# Substitutions in a nanobody designed against mycothiol acetyltransferase

Target, bacterial mycothiol acetyltransferase: MVDAALRALTIREVRDEEAEALGRLMVAVYAGLEGFPTPEEQPAYYQMLARIADFREKPQARVLVAVEEGGALLGGVVYFGDMAAYGSGGSATRETKASGIRLLGVDPARRSLGVGRALTQACIDLAKASGNTQVILHTTQAMRTAWGLYERMGFARSEDLDFLQQGFPVFGFRLPLDADSRKEL

Starting nanobody, numbered sequentially along the chain: QVQLVESGGGLVQAGGSLRLSCAASGLTLSDYSMGWFRQAPGKEREFVAAITFLGRTYYADSVKGRFTISRDNSKNTQYLQMNSLKPEDTAVYYCAAGGVLYSTNREEYEYWGQGTQVTVSS

Computed backbone of the complex, before any changes:
Amino acid sequence: MVDAALRALTIREVRDEEAEALGRLMVAVYAGLEGFPTPEEQPAYYQMLARIADFREKPQARVLVAVEEGGALLGGVVYFGDMAAYGSGGSATRETKASGIRLLGVDPARRSLGVGRALTQACIDLAKASGNTQVILHTTQAMRTAWGLYERMGFARSEDLDFLQQGFPVFGFRLPLDADSRKEL
Amino acid sequence: QVQLVESGGGLVQAGGSLRLSCAASGLTLSDYSMGWFRQAPGKEREFVAAITFLGRTYYADSVKGRFTISRDNSKNTQYLQMNSLKPEDTAVYYCAAGGVLYSTNREEYEYWGQGTQVTVSS
């Protein structure tokens, strides 16, 4: 369904010339989250965010952007077609026939435009087209908006995927995909 | 060398139906996101409907529930079924193709047809 937040919105893979700007956006988004570690507390994590486009180098990984008319970046996300490349997530990296979503970030000034939903849906569509049978993601309590979005999109808590990242709880979710959805054209 | 050719336009009374076709040559339709845009006199070209190369469909709010986009890969052709037509649907309808996962922005579609006129009389 296209709603008003999706008008003049483009979801596509990041271009080389956008890589640095996307990294700056992701750093700003994450640094602004209350209760999330700061760049000073976790400099390596923010270096990874600054280089988010490098995930394109991993097998079956894609870095997607949301861009408005005129070219401004509104958000980004990393899709994994193979959980072995997921990079974080404890036992989730051993899941087969599963796609992963990581590092969803949306410009806070643009959250009401449905950008996060559009980016997440694009990852689900990629998963269906690949023939995978589920989508896996992780989030934290500091990301309350994303948590609610995932539940509304049909993701369910999966405690077997939970883990501690340096003592910080990270919560797993699954979205099952059925055979009819995988053949949708 | 790529061509998109629309057909199926015409005059129809309000409440009626039309089916538009867009035949492609020089590209494989299933490798592209395909869309329909329309332009009424004195207005900007506006998004109507799309089907992505991954198979997802989406629609402008003004046509949702009345229009259905589809494709037949064996004929390299996409279709727009237009039901419950209203006079405000009167426009030239354009078929378009692009390499995006989602877009309602006409500038993200690189190939265009010539357009077909749809006129809905009250």
């Amino acid at each position: 369904m296209v709603d008003a937040a999706l008008r003049a919105l483009t979801i596509r893979e990041v271009r080389d010339e956008e890589a640095e700007a996307l990294g700056r956006l992701m750093v700003a988004v994450y640094a602004g989250l209350e209760g999330f570690p700061t760049p000073e507390e976790q400099p390596a994590y923010y270096q990874m965010l600054a280089r988010i486009a490098d995930f394109r180098e991993k097998p079956q990984a894609r870095v997607l952007v949301a861009v408005e008319e005129g070219g401004a970046l509104l958000g980004g996300v990393v899709y994994f077609g193979d959980m072995a490349a997921y990079g974080s997530g404890g036992s989730a990296t051993r899941e087969t026939k599963a796609s992963g979503i990581r590092l969803l970030g949306v410009d806070p000034a643009r959250r009401s435009l449905g950008v996060g939903r559009a980016l997440t849906q694009a990852c689900i569509d990629l998963a269906k087209a690949s023939g995978n049978t589920q989508v896996i993601l992780h989030t934290t309590q500091a990301m309350r908006t994303a948590w609610g979005l995932y539940e509304r999109m049909g993701f369910a808590r999966s405690e077997d995927l939970d883990f501690l990242q340096q003592g910080f709880p990270v919560f797993g979710f699954r979205l099952p995909l059925d055979a009819d959805s995988r053949k949708e054209l | 060398q790529v061509q998109l050719v629309e057909s199926g336009g015409g005059l129809v009374q309000a409440g009626g139906s039309l089916r538009l076709s867009c035949a492609a040559s020089g590209l494989t339709l299933s490798d592209y996101s395909m869309g329909w845009f329309r332009q009424a006199p004195g207005k900007e070209r506006e998004f109507v409907a799309a089907i992505t190369f991954l198979g997802r469909t989406y629609y402008a709010d003004s046509v949702k529930g009345r229009f259905t986009i589809s494709r037949d890969n064996s004929k390299n052709t996409q279709y727009l079924q237009m039901n419950s037509l209203k006079p405000e649907d009167t426009a030239v309808y354009y078929c378009a193709a692009g390499g995006v996962l989602y877009s309602t922005n006409r500038e993200e579609y690189e190939y265009w047809g010539q357009g077909t006129q749809v006129t809905v009389s009250s």

All structures and effects on binding are computational predictions rather than measurements.

## Design 1: S103->T

Predicted binding after S103->T is reduced relative to the starting nanobody, the first reference. In CDR3, S103 lies against target T10 and hydrogen-bonds to it. Threonine keeps the hydroxyl but adds a methyl group that may crowd this contact, although the variant cannot be placed reliably on the target.

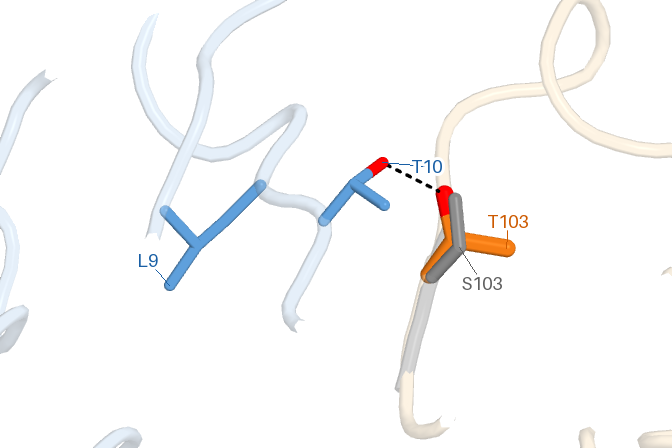
S103->T near target L9 and T10, with the old side chain gray, the new one orange and target residues blue. In every panel, a dashed line is a polar contact in that particular model; a bond that most other predictions lack is treated as absent in the text.

## Design 2: L101->I/S103->T

For this binder, L101->I/S103->T is predicted to hinder binding. CDR3 residue L101 forms a backbone hydrogen bond with target I11 and packs against target I11 and L64. No dependable binding mode emerges, so isoleucine does not rescue the threonine variant.

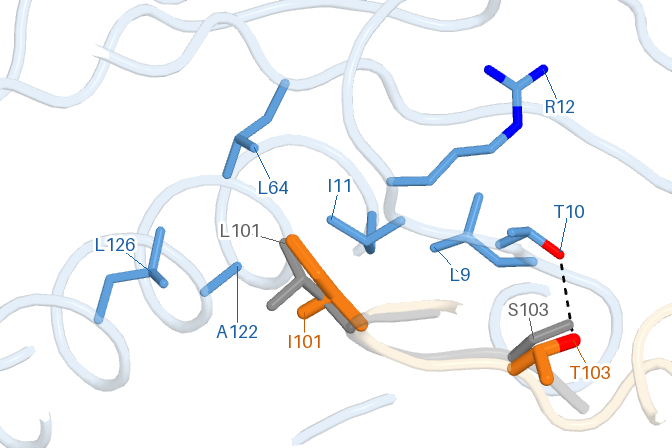
L101->I/S103->T with target T10, I11 and L64.

## Design 3: F53->Y/L101->I

The F53->Y/L101->I variant is modelled to bind more tightly than the reference, and replaces it. I101 keeps leucine's contacts with target I11 and L64, and its β-branched shape may suit pairing with a strand. In CDR2, F53 has no persistent contact, whereas Y53 grazes target R62. Neither substitution can be credited alone.

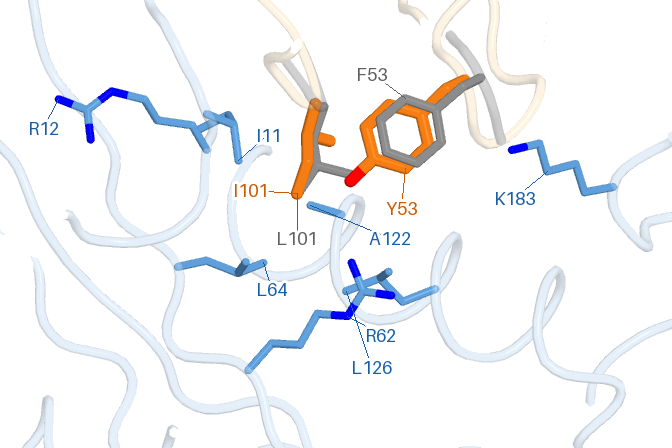
F53->Y/L101->I with target I11, R62 and L64.

## Design 4: Y58->L

Y58->L is thought to leave the binder less able to bind. This CDR2 tyrosine touches target V2 in the starting complex, but has no stable contact in the reference, and neither does leucine. The contacts do not explain the loss.

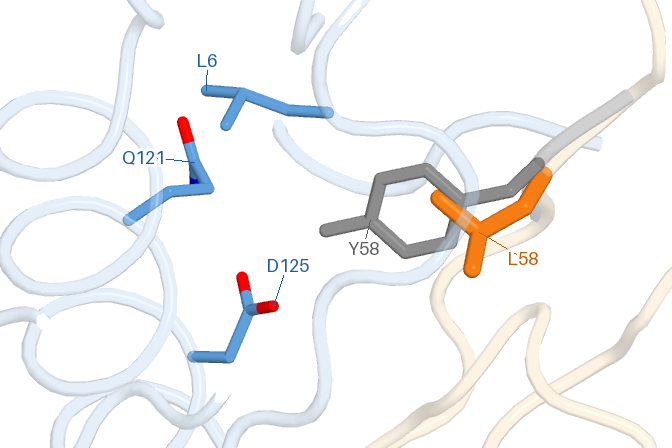
Y58->L with target L6, Q121 and D125.

## Design 5: Y102->F

Y102->F is computed to be affinity-enhancing and is carried forward. This CDR3 position keeps its backbone hydrogen bond and packing with target I11, while losing contact with target L9. A ring without a hydroxyl may better suit these nonpolar neighbors.

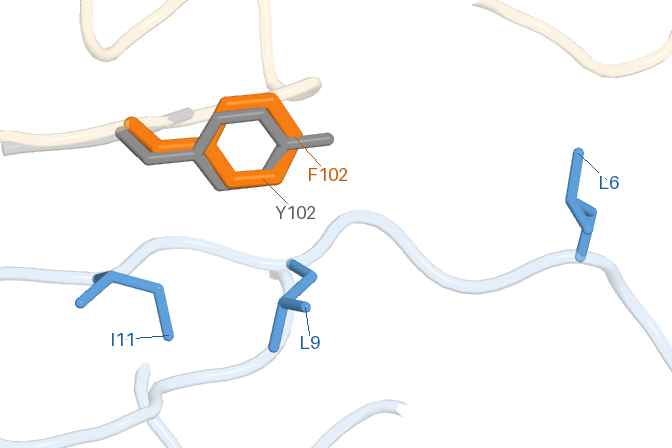
Y102->F with target L6, L9 and I11.

## Design 6: Y58->R/N105->Y

Predicted binding after Y58->R/N105->Y is greatly reduced. In the reference, Y58 has no lasting contact, and N105 in CDR3 only brushes target A8, T10 and E69. The variant's placement is uncertain, and the effects of added charge and added bulk cannot be separated.

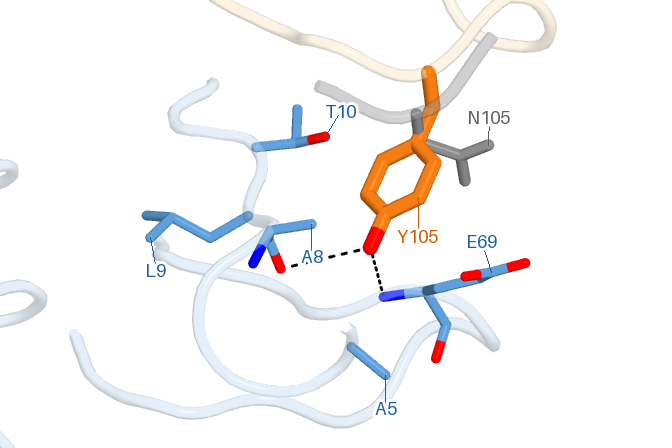
N105->Y with target A8, T10 and E69.

## Design 7: Y53->K

Y53->K is expected to hinder binding severely. Y53 sits at the edge of target R62, so lysine could bring two positive charges together. Repulsion remains an inference, since the variant yields no reliable complex.

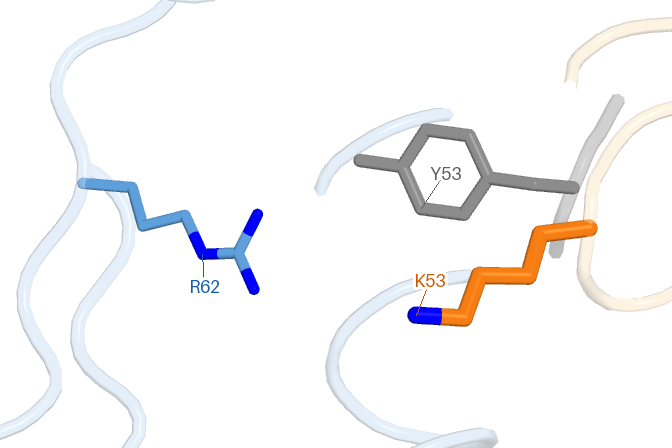
Y53->K, overlaid on the reference pose, with target R62.

## Design 8: Y58->F

The Y58->F variant is modelled to bind far less tightly than the reference. Neither ring holds a consistent target contact, yet the binder shifts position. The hydroxyl may help maintain the binder's own conformation, but the contacts offer no direct explanation.

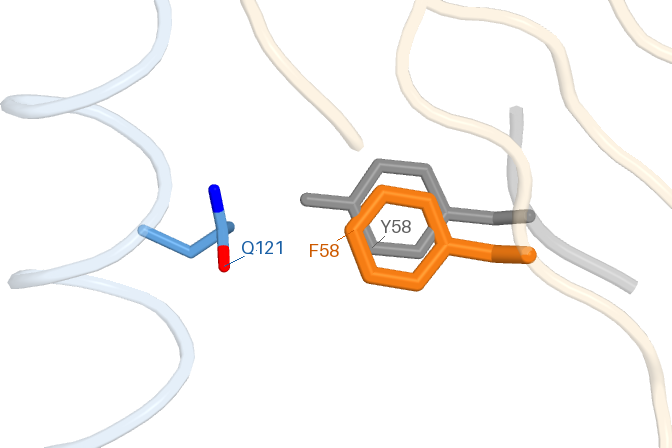
Y58->F with target Q121.

## Design 9: Y58->M/T104->E

Y58->M/T104->E is predicted to leave the binder much less able to bind. T104 in CDR3 hydrogen-bonds to the backbone of target L9, and the variant has no well-defined placement. Glutamate may disturb that pairing, although losing Y58 could also account for the result.

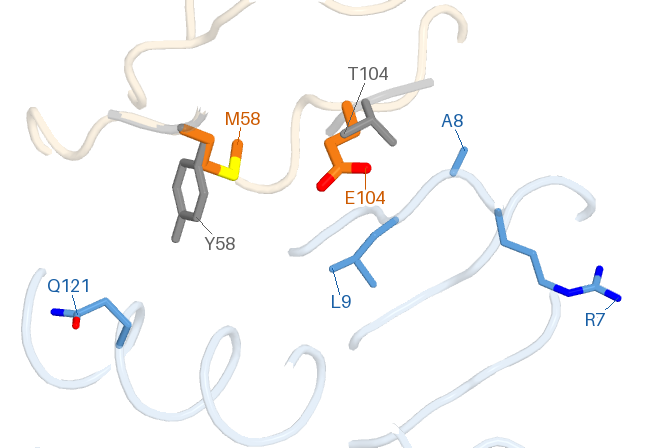
Y58->M/T104->E, overlaid on the reference pose, with target R7, L9 and Q121.

## Design 10: T104->R

T104->R is computed to be affinity-reducing. Arginine rests against target R7 but gives up the hydrogen bonds to target L9. Contact with a like-charged residue is probably a poor exchange for backbone pairing.

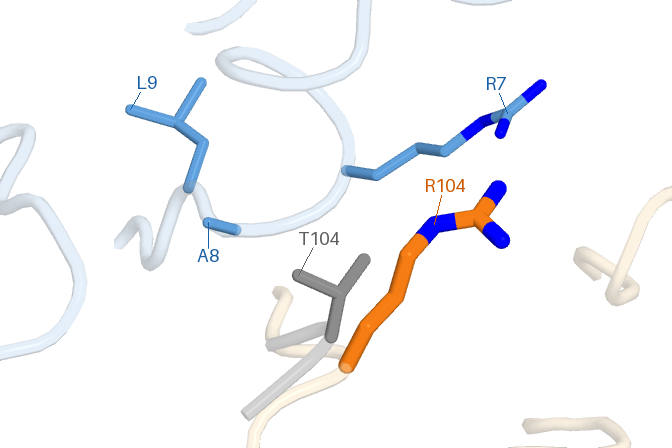
T104->R with target R7, A8 and L9.

## Design 11: S103->A/E108->R

Predicted binding after S103->A/E108->R falls sharply. Both original CDR3 residues contact target T10, and the variant cannot be positioned with confidence. Alanine removes a hydrogen-bonding hydroxyl, while arginine reverses a charge near target R12 and R15. Either could be responsible.

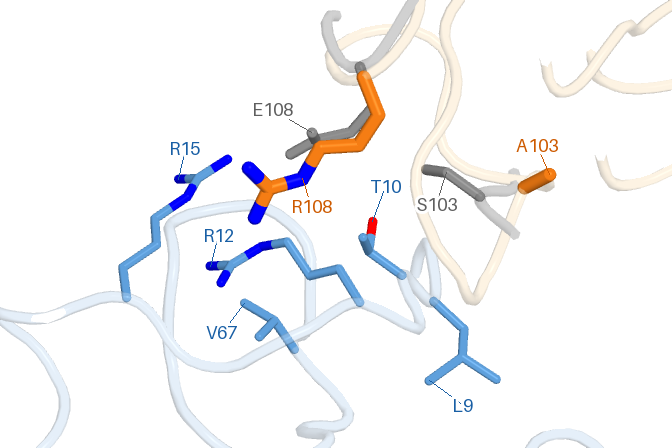
S103->A/E108->R, overlaid on the reference pose, with target T10, R12 and R15.

## Design 12: V100->A

V100->A is expected to help binding greatly, and this design becomes the reference. In CDR3, V100 presses against target T10 and R12, whereas alanine only skims target T10, I11 and R12. Binder E108 gains a salt bridge with target R12, suggesting that the smaller side chain makes room for the charges to pair.

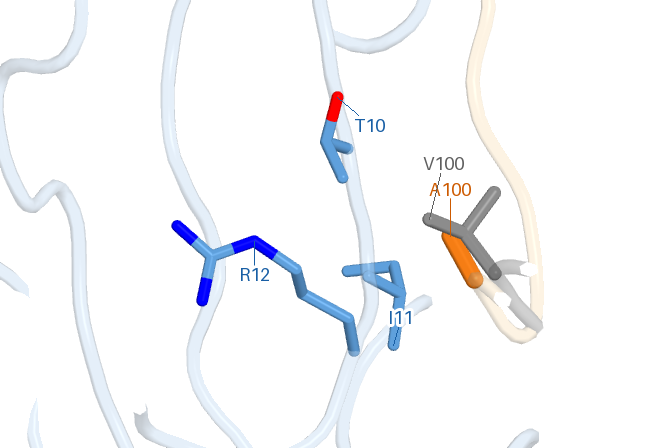
V100->A with target T10, I11 and R12.

## Design 13: L54->F/Y59->K

The L54->F/Y59->K variant is modelled to bind much less tightly than the reference. In CDR2, F54 retains leucine's contacts with target helix residues D125 and L126 and adds A129, while position 59 stays out of steady contact. Binder F102 also reaches target L9. Added contacts do not explain the loss, which could stem from either substitution.

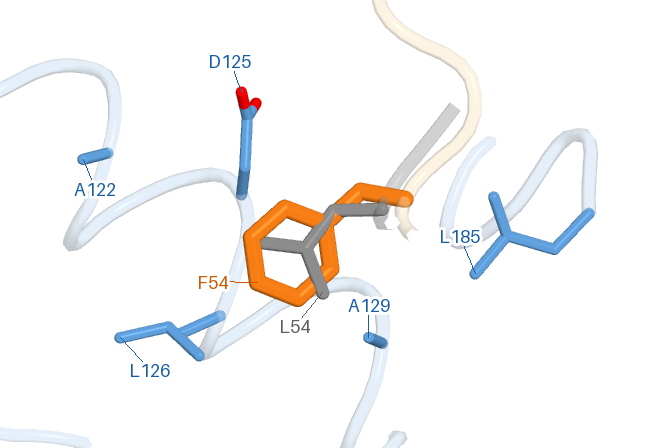
L54->F with target D125, L126 and A129.

## Design 14: N105->F

N105->F is predicted to leave the binder less able to bind. N105 lightly touches target T10 and E69, whereas phenylalanine spreads over target A8, L9, T10, E68 and E69. Binder Y58 and F102 also gain contact with target L6. Covering acidic residues with a nonpolar ring may cost more than the packing returns.

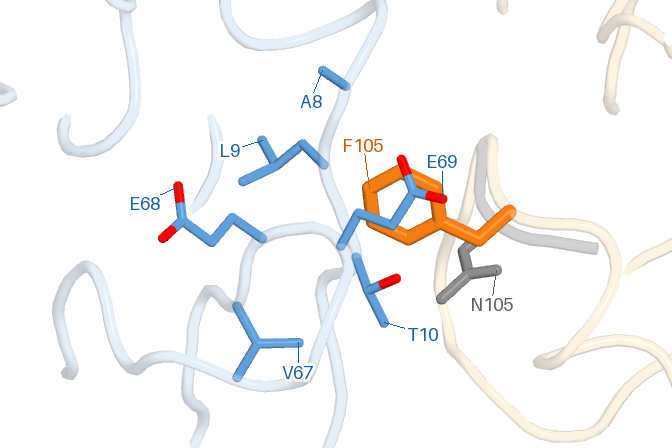
N105->F with target T10, E68 and E69.

## Design 15: Y53->D

Y53->D is computed to be strongly affinity-reducing. Despite its complementary charge, aspartate loses the light contact with target R62. Binder I101 trades target A122 for R12, while binder L54 and Y58 pick up target A129 and L6, respectively. With lysine also unfavorable, position 53 appears to prefer an aromatic ring to either charge.

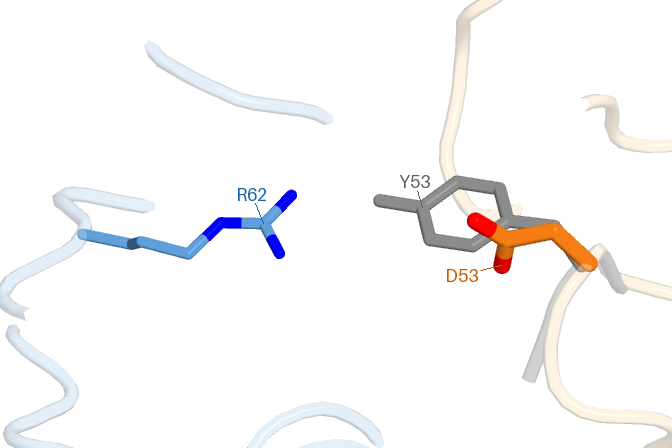
Y53->D with target R62.

## Design 16: F102->Y/E110->D

Predicted binding after F102->Y/E110->D is reduced. Tyrosine keeps the interactions with target I11 and regains target L9, while neither acid at CDR3 position 110 engages the target steadily. The result agrees with the preference for phenylalanine in design 5, though D110 may contribute.

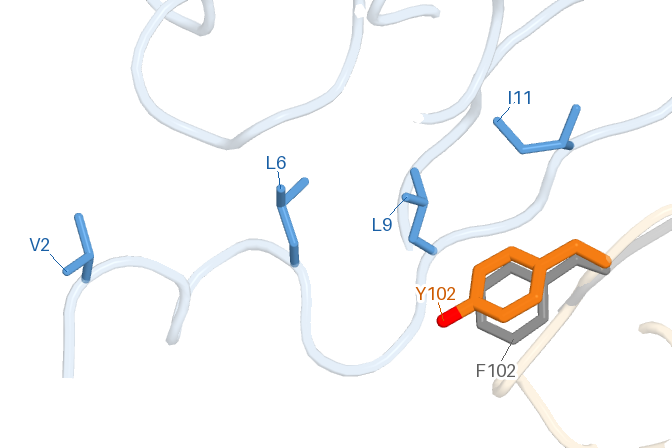
F102->Y with target L6, L9 and I11.

## Design 17: I101->F

I101->F is expected to hinder binding markedly. Phenylalanine preserves the backbone bond to target I11 and the packing with target I11 and A122, but exchanges target L64 for L126. Binder F102 gains contact with target L6, and binder T104 bonds to the backbone of target A8. The ring may be too large to sit where isoleucine does.

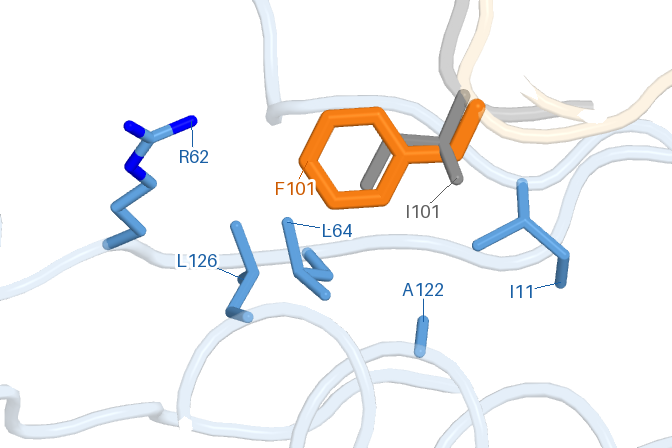
I101->F with target I11, L64, A122 and L126.

## Design 18: Y58->F/S103->T

The Y58->F/S103->T variant is modelled to bind far less tightly than the reference. F58 reaches target L6, and T103 keeps serine's interactions with target T10. However, the binder shifts, separating I101 from target A122 and breaking the hydrogen bonds from T104 to target L9. Each substitution is also unfavorable alone in earlier designs.

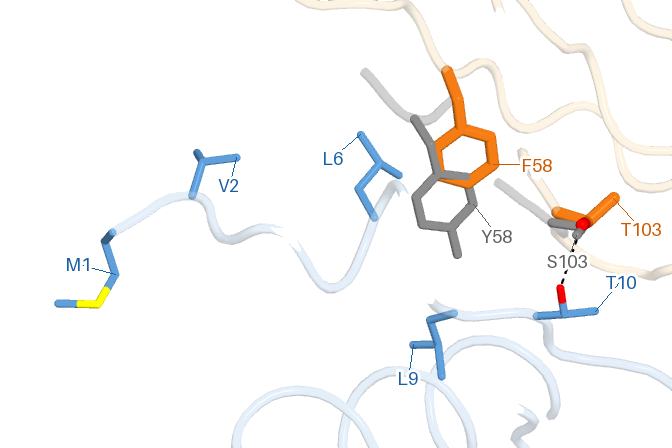
Y58->F/S103->T with target L6, L9 and T10.

## Final design: F53->Y/V100->A/L101->I/Y102->F

Design 12 is the best overall, with a confidently modelled interface and far better predicted binding than the starting nanobody.

Final sequence: QVQLVESGGGLVQAGGSLRLSCAASGLTLSDYSMGWFRQAPGKEREFVAAITYLGRTYYADSVKGRFTISRDNSKNTQYLQMNSLKPEDTAVYYCAAGGAIFSTNREEYEYWGQGTQVTVSS

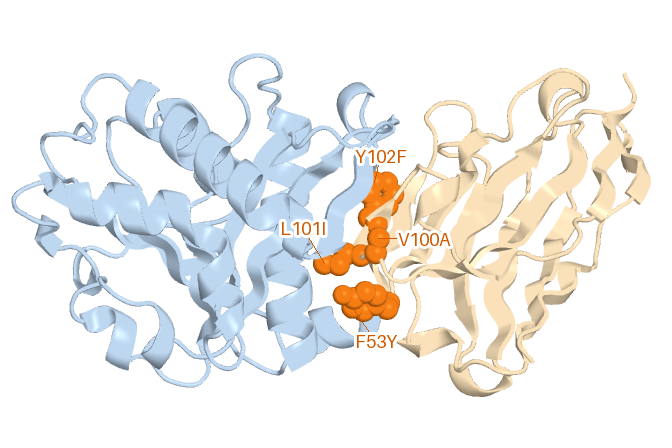
The final complex, with the target pale blue, the binder pale orange and the side chains from F53->Y/V100->A/L101->I/Y102->F as orange spheres.

## What the target favors

The predictions favor a CDR3 that pairs with the target strand running from L9 to R12. Binder positions 101 and 102 bond to the backbone of target I11, and do best with an aliphatic isoleucine and a hydroxyl-free phenylalanine, respectively. Serine at 103 bonds to target T10, and threonine at 104 holds the backbone of target L9. A small residue at 100 appears to let the acidic E108 pair with both target R12 and R15.

CDR2 supplies a second patch on the target helix: L54 lies against target D125 and L126, and R56, which no design varies, forms a salt bridge with target D125. Tyrosines at binder positions 53 and 58 are favored despite little direct contact.

The predictions disfavor charge at binder position 53, replacement of Y58, threonine at 103, arginine at 104 and phenylalanine at 101 or 105. They reward side chains that fit around the backbone pairing and salt bridges over larger ones that merely touch more of the target.